# Designing a minibinder for a Psychromonas ferredoxin-type protein

The target is a 4Fe-4S ferredoxin-type domain-containing protein from an unclassified Psychromonas.

Target sequence: MRKKPDCKTAMLNIITLVKEYFPFEDSNINICGDTCVGCPKKSIELVETEIMHWESALACGETPTFKDISGFAKLCKNVRRGLVRNGLLS

Starting binder: NKNLSSKEEFIIALIDALKAYLAEEAAEDEEIDEEEKEDIIDAARDLYKDTEDEESEEEFEEMLEKYKKIKNPKEFAELISEGLSKLIEKIEQ

Backbone model:
């Protein structure tokens, strides 16, 4: 039976790029005053949690579906927009 | 070098990931599931919308009926990937 293309590679590529560009260790995400739009701290924690999940799943031999990849990408895109609106990412 | 905005760099990164997936599809001899095909088209549409380039969005919508009708997985993957490559070029100019 022919398998779909290697979604593992696609997910790993996205994870690598997100780790490079997202401010997971920036203390400024913890200094969100009354003017914040959305909840940047919660949003970045959600992305970090998803990265940890997928890294663990991929290490265990699981293969994400295309929906998993596109869903993770969409989450990251939405969170990035929120971070930019709050001045936490340029 | 960060001459592009971080939004533009992130969109390019997502386009590159989708193109990598499509390149793997082009190597396959199996038919694309219609549900997966719609998912790929939706993902591409979202990327075009994120560029906020009206010309690129119009070009994608003009090609939409052709994407939906293509049954050959290699032809489908190559055509969408070609459009995404042009989108990257436009972002980088």
């Amino acid at each position: 039976m022919r398998k779909k293309p290697d979604c593992k590679t696609a997910m790993l590529n996205i994870i690598t790029l997100v780790k490079e560009y997202f401010p997971f260790e920036d203390s400024n995400i913890n200094i969100c005053g009354d003017t914040c739009v959305g909840c940047p701290k919660k949003s970045i924690e959600l992305v970090e949690t998803e990265i940890m999940h997928w890294e663990s799943a991929l290490a265990c031999g699981e293969t994400p579906t295309f929906k998993d990849i596109s869903g993770f990408a969409k989450l990251c895109k939405n969170v990035r927009r929120g971070l930019v609106r709050n001045g936490l990412l340029s | 070098n960060k001459n592009l905005s971080s939004k533009e760099e992130f969109i390019i990164a997502l386009i590159d990931a989708l193109k990598a997936y499509l390149a793997e599809e082009a190597a396959e001899d199996e038919e694309i599931d219609e549900e997966e095909k719609e998912d790929i088209i939706d993902a591409a549409r979202d990327l075009y919308k994120d560029t906020e380039d009206e010309e690129s969005e119009e070009e994608f919508e003009e090609m939409l009926e052709k994407y939906k009708k293509i049954k050959n997985p290699k032809e489908f993957a190559e055509l969408i990937s070609e459009g995404l490559s042009k989108l990257i070029e436009k972002i980088e100019q």

Every structure here is a computer model, and every binding outcome is a prediction drawn from those models rather than a measurement.

## Y21A

Tyr21, in the binder's first helix, rests against the target's Cys7 and Phe66. This swap trims it to alanine. The variant's affinity is estimated to be far higher than that of the starting design, and it becomes the incumbent, the design on which new swaps are made.

Ala21 still meets Phe66. Binder Asp16 and Ala20 now reach target Pro5 and Cys7, and binder Asp46 forms a salt bridge with target Lys77. The bulky ring probably kept the helix from settling against the target.

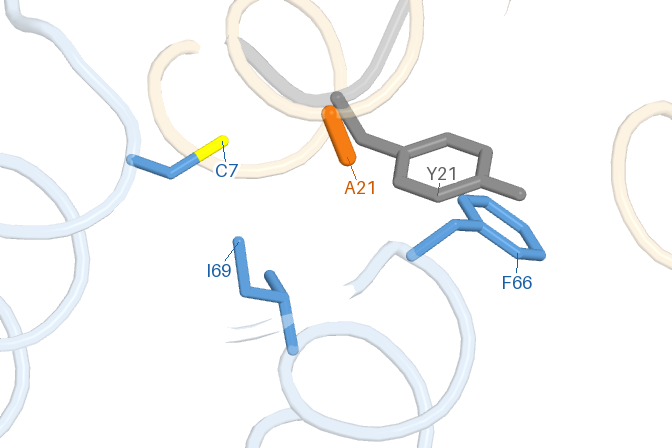
Y21A with the old binder laid onto the new pose, showing the old side chain in gray, the new in orange, and target Cys7, Phe66 and Ile69 in blue. The close-ups each come from a single predicted structure, whose polar contacts are dashed; the discussion ignores those that don't recur across predictions.

## F10A

Binder Phe10, earlier in the same helix, lies against target Cys76, Lys77 and Arg80. With alanine in its place, the target is predicted to be engaged less well than by the incumbent.

Ala10 only grazes target Leu17, and binder Lys7 loses touch with Arg80. A methyl group seems too small to fill the space the ring leaves.

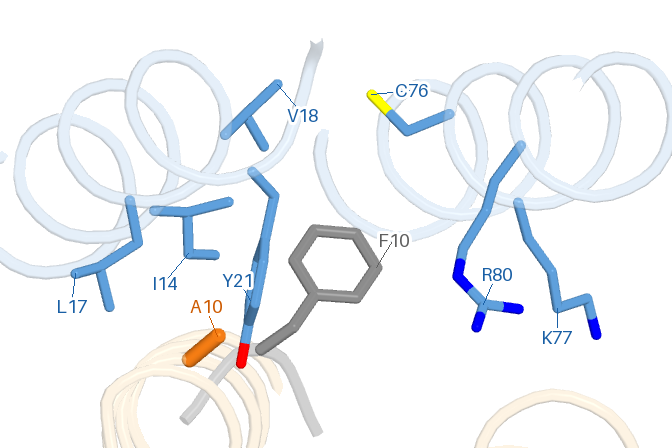
F10A among target residues including Leu17, Cys76, Lys77 and Arg80.

## K7N

Lys7, near the start of the binder's first helix, leans on target Arg80 although both are positively charged. Per the model, swapping it for asparagine probably lowers affinity, so lysine stays.

Asn7 keeps the contact and adds a hydrogen bond to Arg80, but farther along the helix, contacts with target Pro5 and Asp6 disappear while others form. The local gain may come at the cost of how the whole helix sits.

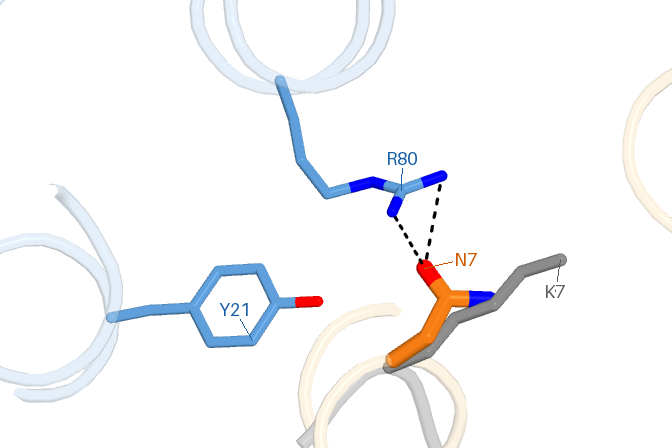
K7N beside target Tyr21 and Arg80.

## F10H

Histidine now replaces binder Phe10, offering a different ring to target Cys76, Lys77 and Arg80. Relative to the incumbent, this is predicted to make a far poorer binder.

His10 leaves those residues for target Leu17, and binder Glu9 ends up near the like-charged target Glu20. A ring alone is apparently not enough, and histidine is probably too polar for this spot.

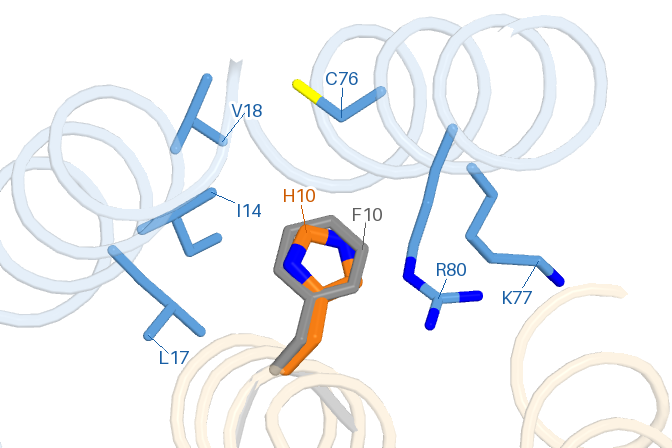
F10H with target residues including Leu17, Cys76, Lys77 and Arg80.

## E92Q

Glu92, in the binder's fourth helix, makes a salt bridge with target Arg2. Glutamine keeps its shape and removes its charge. The calculation suggests poorer binding than the incumbent's.

Gln92 hardly reaches Arg2, so the charge pair likely contributes to the interface.

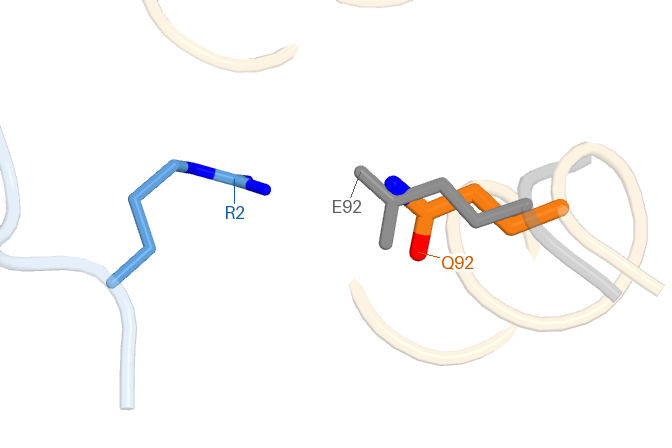
E92Q next to target Arg2.

## E9K+L14I

Two swaps arrive together in the first helix. Binder Glu9 touches target Leu17 and hydrogen-bonds to target Tyr21, while binder Leu14 sits against target Ile14, Ala73 and Lys77. This variant's affinity is estimated to be higher than the incumbent's, and both swaps are carried forward.

Lys9 keeps the Leu17 contact without the hydrogen bond, and the new isoleucine has the same partners as the leucine. Binder Phe10 gains contact with target Val18 and Tyr21. Better nonpolar packing may be the reason, but neither swap can be credited alone.

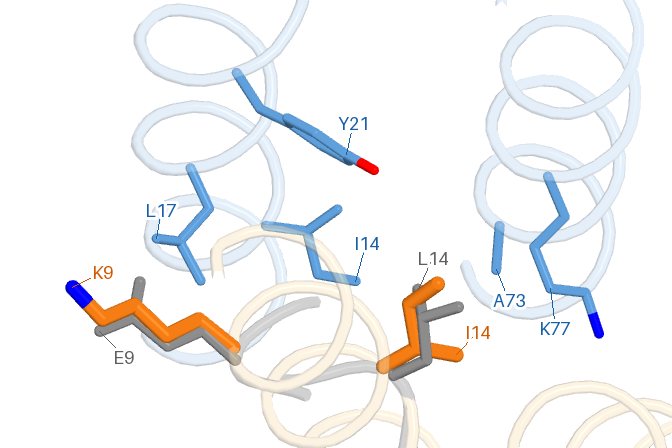
E9K+L14I with target Ile14, Leu17, Tyr21, Ala73 and Lys77.

## L47G

Leu47, in the binder's second helix, only brushes target Lys77. With glycine there, the target is expected to be held less well than by the incumbent.

Gly47 makes no lasting contact. New salt bridges form to target Lys67, but binder Leu22 and Ile40 come away from target Phe66. Glycine tends to destabilize helices, so it may disturb the framework that positions these residues.

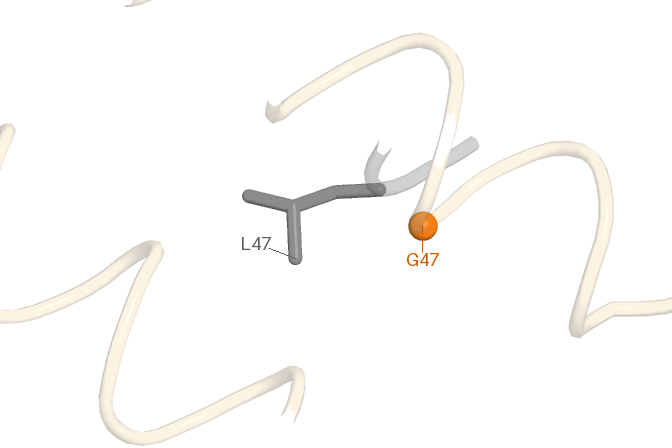
L47G, with the old binder laid onto the new pose.

## A43G

Binder Ala43, a turn earlier in that helix, lightly touches target Phe66, Ser70 and Lys77. According to the model, changing it to glycine probably lowers affinity sharply, and the incumbent stands.

Those light contacts fade, and binder Ile14 parts from target Ile14. Such modest changes hardly explain so large a drop, and a loosened helix may again be involved.

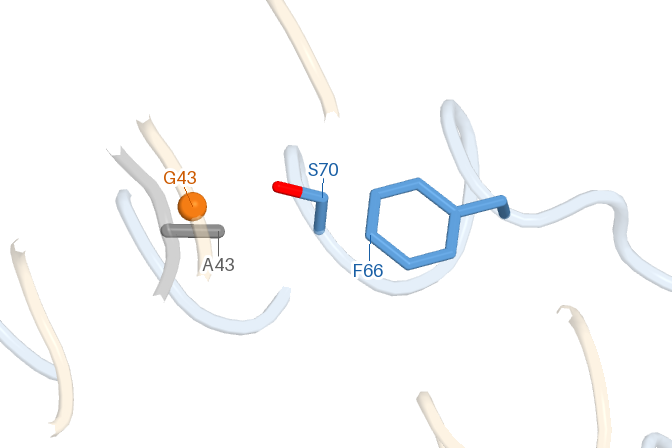
A43G near target Phe66 and Ser70.

## E25R

Glu25, in the binder's first helix, contacts target Phe66, and arginine reverses its charge. The result is predicted to be about as good a binder as the incumbent, which is retained.

Arg25 finds no stable partner on the target, suggesting that this particular contact with Phe66 is dispensable.

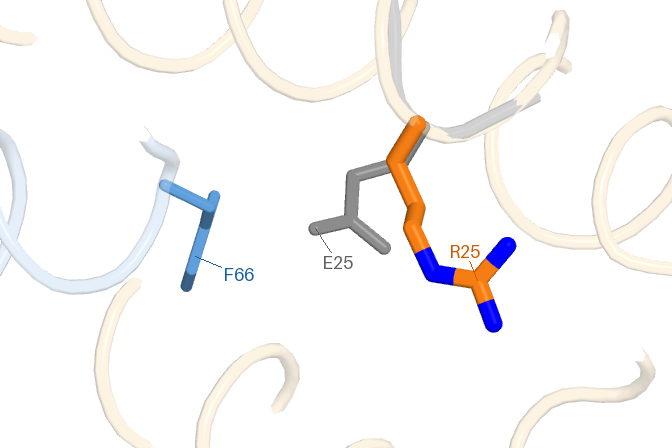
E25R with target Phe66.

## K7D+K9M

Binder Lys7 sits against the like-charged target Arg80, and binder Lys9 against target Leu17. They become aspartate and methionine. Modelling the pair suggests much poorer binding than the incumbent's.

Asp7 does form a salt bridge with Arg80, while Met9 merely skims target Leu17 and Tyr21. Meanwhile, binder Phe10 loses target Tyr21 and Arg80, and binder Ala13 loses target Ile14. The lost packing may outweigh the new charge pair, though the effects of the two swaps cannot be separated.

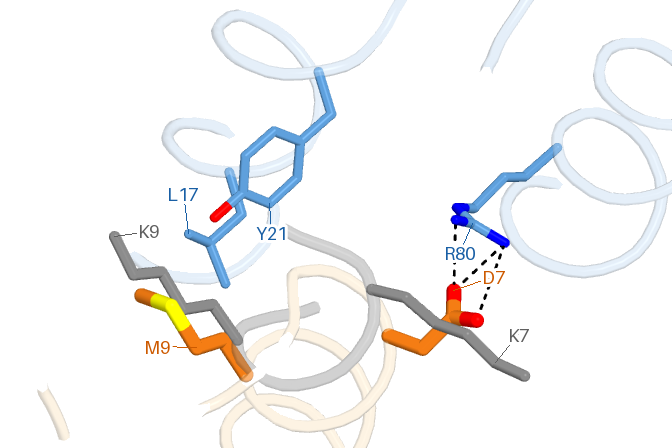
K7D+K9M alongside target Leu17, Tyr21 and Arg80.

## F10L

In the incumbent, binder Phe10 touches target Val18, Tyr21, Cys76, Lys77 and Arg80. Here it becomes leucine. The variant's affinity is estimated to be higher, making it the new incumbent.

Leu10 keeps only target Tyr21 as a firm partner, but binder Ala17 and Leu18 gain target Ile69, and binder Asp16 regains target Pro5. Leucine is larger than alanine and less polar than histidine, and it may supply enough greasy bulk while letting the helix sit better than phenylalanine does.

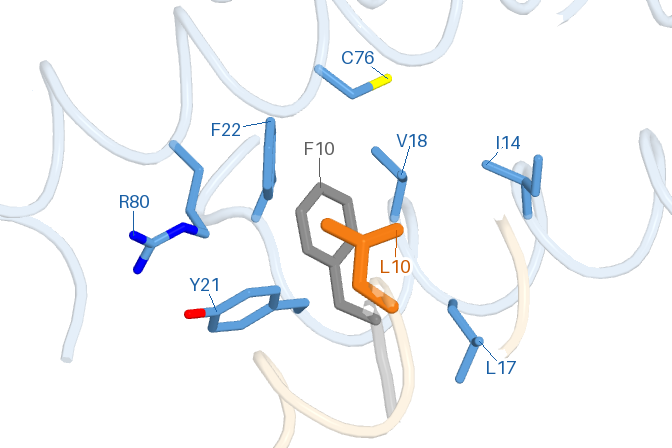
F10L among target residues including Val18, Tyr21, Cys76 and Arg80.

## A20Y+E25R

In the first helix, binder Ala20 contacts target Asp6 and Cys7, while binder Glu25 now just grazes target Phe66. With tyrosine and arginine in their places, the target is predicted to be engaged about as well as by the incumbent. Neither swap is kept.

Tyr20 extends its reach to target Pro5 and Ala10, and Arg25 again has no steady partner. Binder Asp16 loses Pro5 and its salt bridge to target Arg2, so gains and losses may cancel.

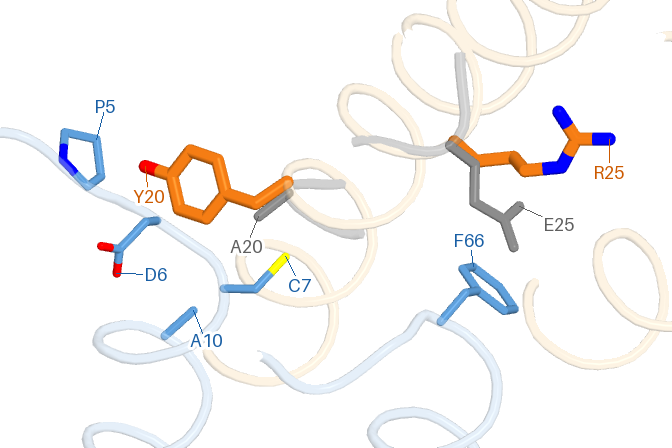
A20Y+E25R with target Pro5, Asp6, Cys7, Ala10 and Phe66.

## I14V+D50Q

Binder Ile14 nestles against target Ile14, Ala73 and Lys77, and binder Asp50, in the second helix, forms salt bridges with target Lys77 and Arg81. Per the model, swapping them for valine and glutamine probably leaves affinity about the same, so the incumbent stays.

Val14 keeps target Ile14 and Ala73 but not Lys77, and Gln50 touches Lys77 without a charge pair. The salt bridges appear nonessential, at least in this combination.

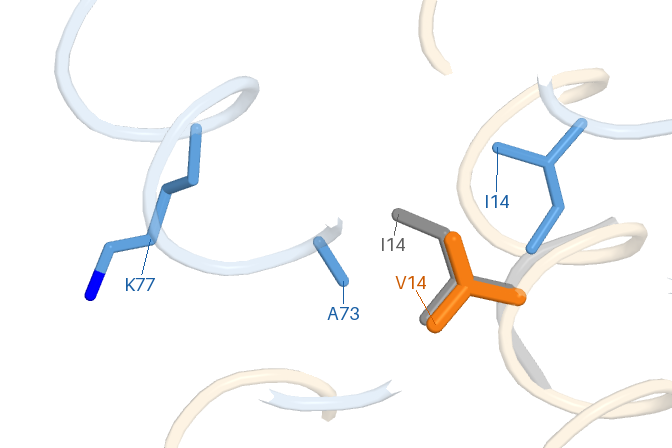
I14V facing target Ile14, Ala73 and Lys77.

## D16I

Asp16, in the binder's first helix, touches target Pro5 and pairs with the charge of target Arg2. Relative to the incumbent, isoleucine here makes a roughly equivalent binder in the prediction, and it is not adopted.

Ile16 retains only Pro5. This salt bridge to Arg2 seems easier to replace than the one from binder Glu92.

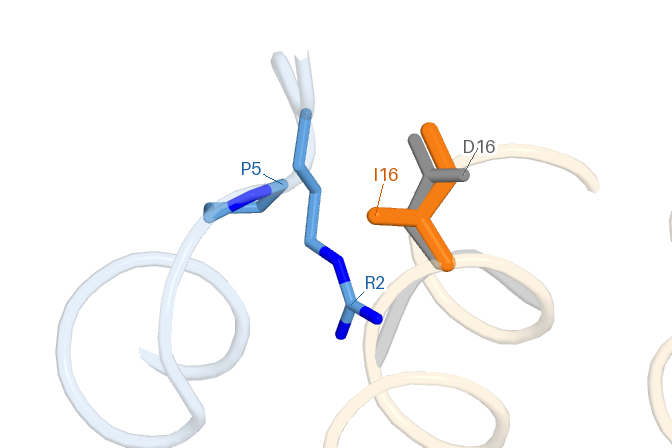
D16I beside target Arg2 and Pro5.

## I40V

Ile40, in the binder's second helix, rests on target Phe66, and valine shortens it by a carbon. The calculation suggests essentially unchanged binding, and isoleucine stays.

Val40 still reaches Phe66, so either branched side chain appears adequate.

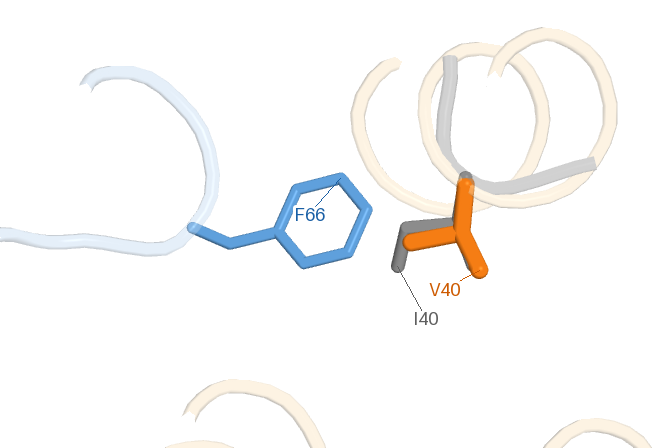
I40V with target Phe66.

## I12Q

Ile12, in the binder's first helix, has only a glancing contact with target Arg2. It becomes the polar glutamine. This variant's affinity is estimated to be far lower than the incumbent's.

Gln12 has no persistent target contact, and binder Asp16 slips off target Pro5. The contacts do not explain the size of the loss. Isoleucine may instead support the binder's own fold.

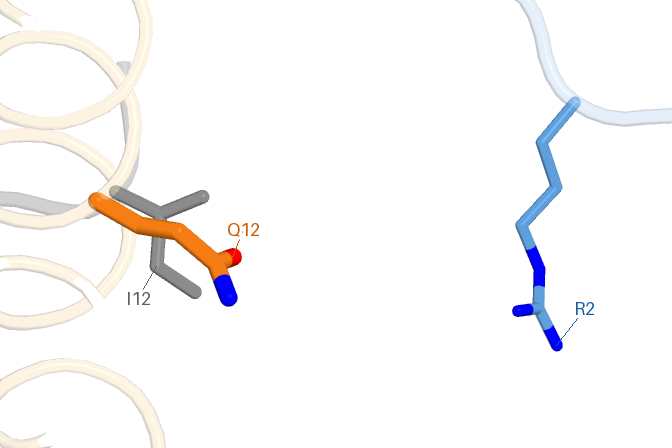
I12Q with target Arg2.

## A21W

Binder Ala21, which sits against target Phe66, becomes tryptophan. With this swap in place, the target is predicted to be engaged far less well than by the incumbent.

Trp21 touches target Cys7, Thr65, Phe66 and Ile69, yet binder Asp16, Ala17 and Leu22 lose target Pro5, Ile69 and Phe66, respectively. As with the original tyrosine, a large ring probably makes its own contacts at its neighbours' expense.

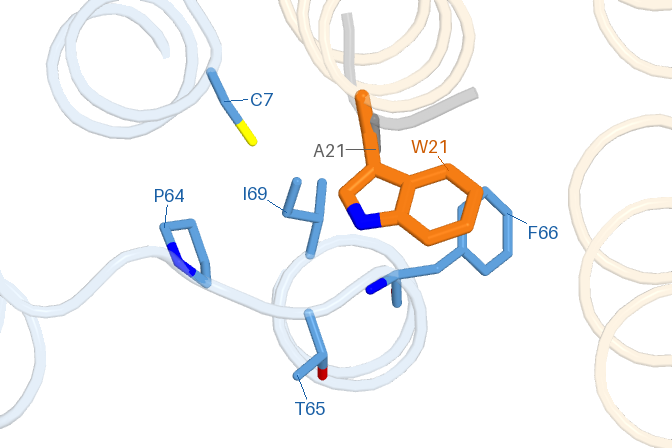
A21W among target Cys7, Pro64, Thr65, Phe66 and Ile69.

## The resulting design

The best design overall carries E9K+F10L+L14I+Y21A. It is predicted to bind far better than the starting design, and its interface is modelled with confidence.

Final binder: NKNLSSKEKLIIAIIDALKAALAEEAAEDEEIDEEEKEDIIDAARDLYKDTEDEESEEEFEEMLEKYKKIKNPKEFAELISEGLSKLIEKIEQ

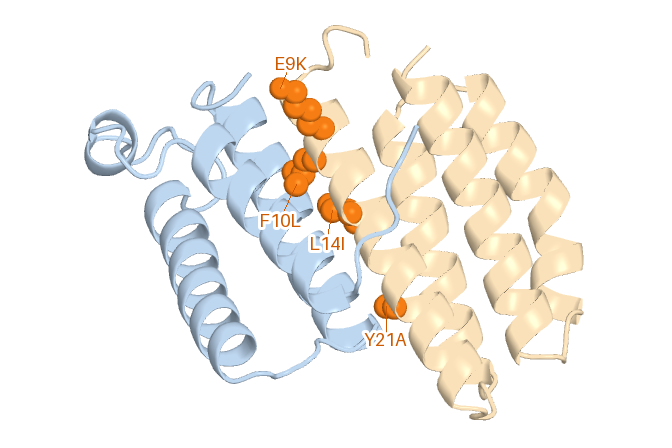
The final complex, with the target in pale blue, the binder in pale orange and the side chains of E9K+F10L+L14I+Y21A as orange spheres.

## What this target wants from a binder

The predictions favor a closely seated first helix with a largely nonpolar face. Binder position 21, against target Phe66, does much better with alanine than with a large aromatic. Position 10, against target Tyr21, suits a substantial hydrophobic side chain, with leucine ahead of phenylalanine and both ahead of alanine or histidine. Between them, an aliphatic residue at binder position 14 covers target Ile14 and Ala73, while binder Ala17 and Leu18 meet target Ile69.

In the binder's second helix, the models accept isoleucine or valine at position 40 against target Phe66, and disfavor glycine at 43 and 47. They also favor keeping binder Ile12, despite its slight contact with the target.

Among the binder's charged residues, the predictions favor Glu92 opposite target Arg2 and lysine over asparagine at position 7, while the charges at 16, 25 and 50 look negotiable. Above all, they argue against adding a bulky ring, hydrogen bond or salt bridge where it costs packing along the rest of the first helix.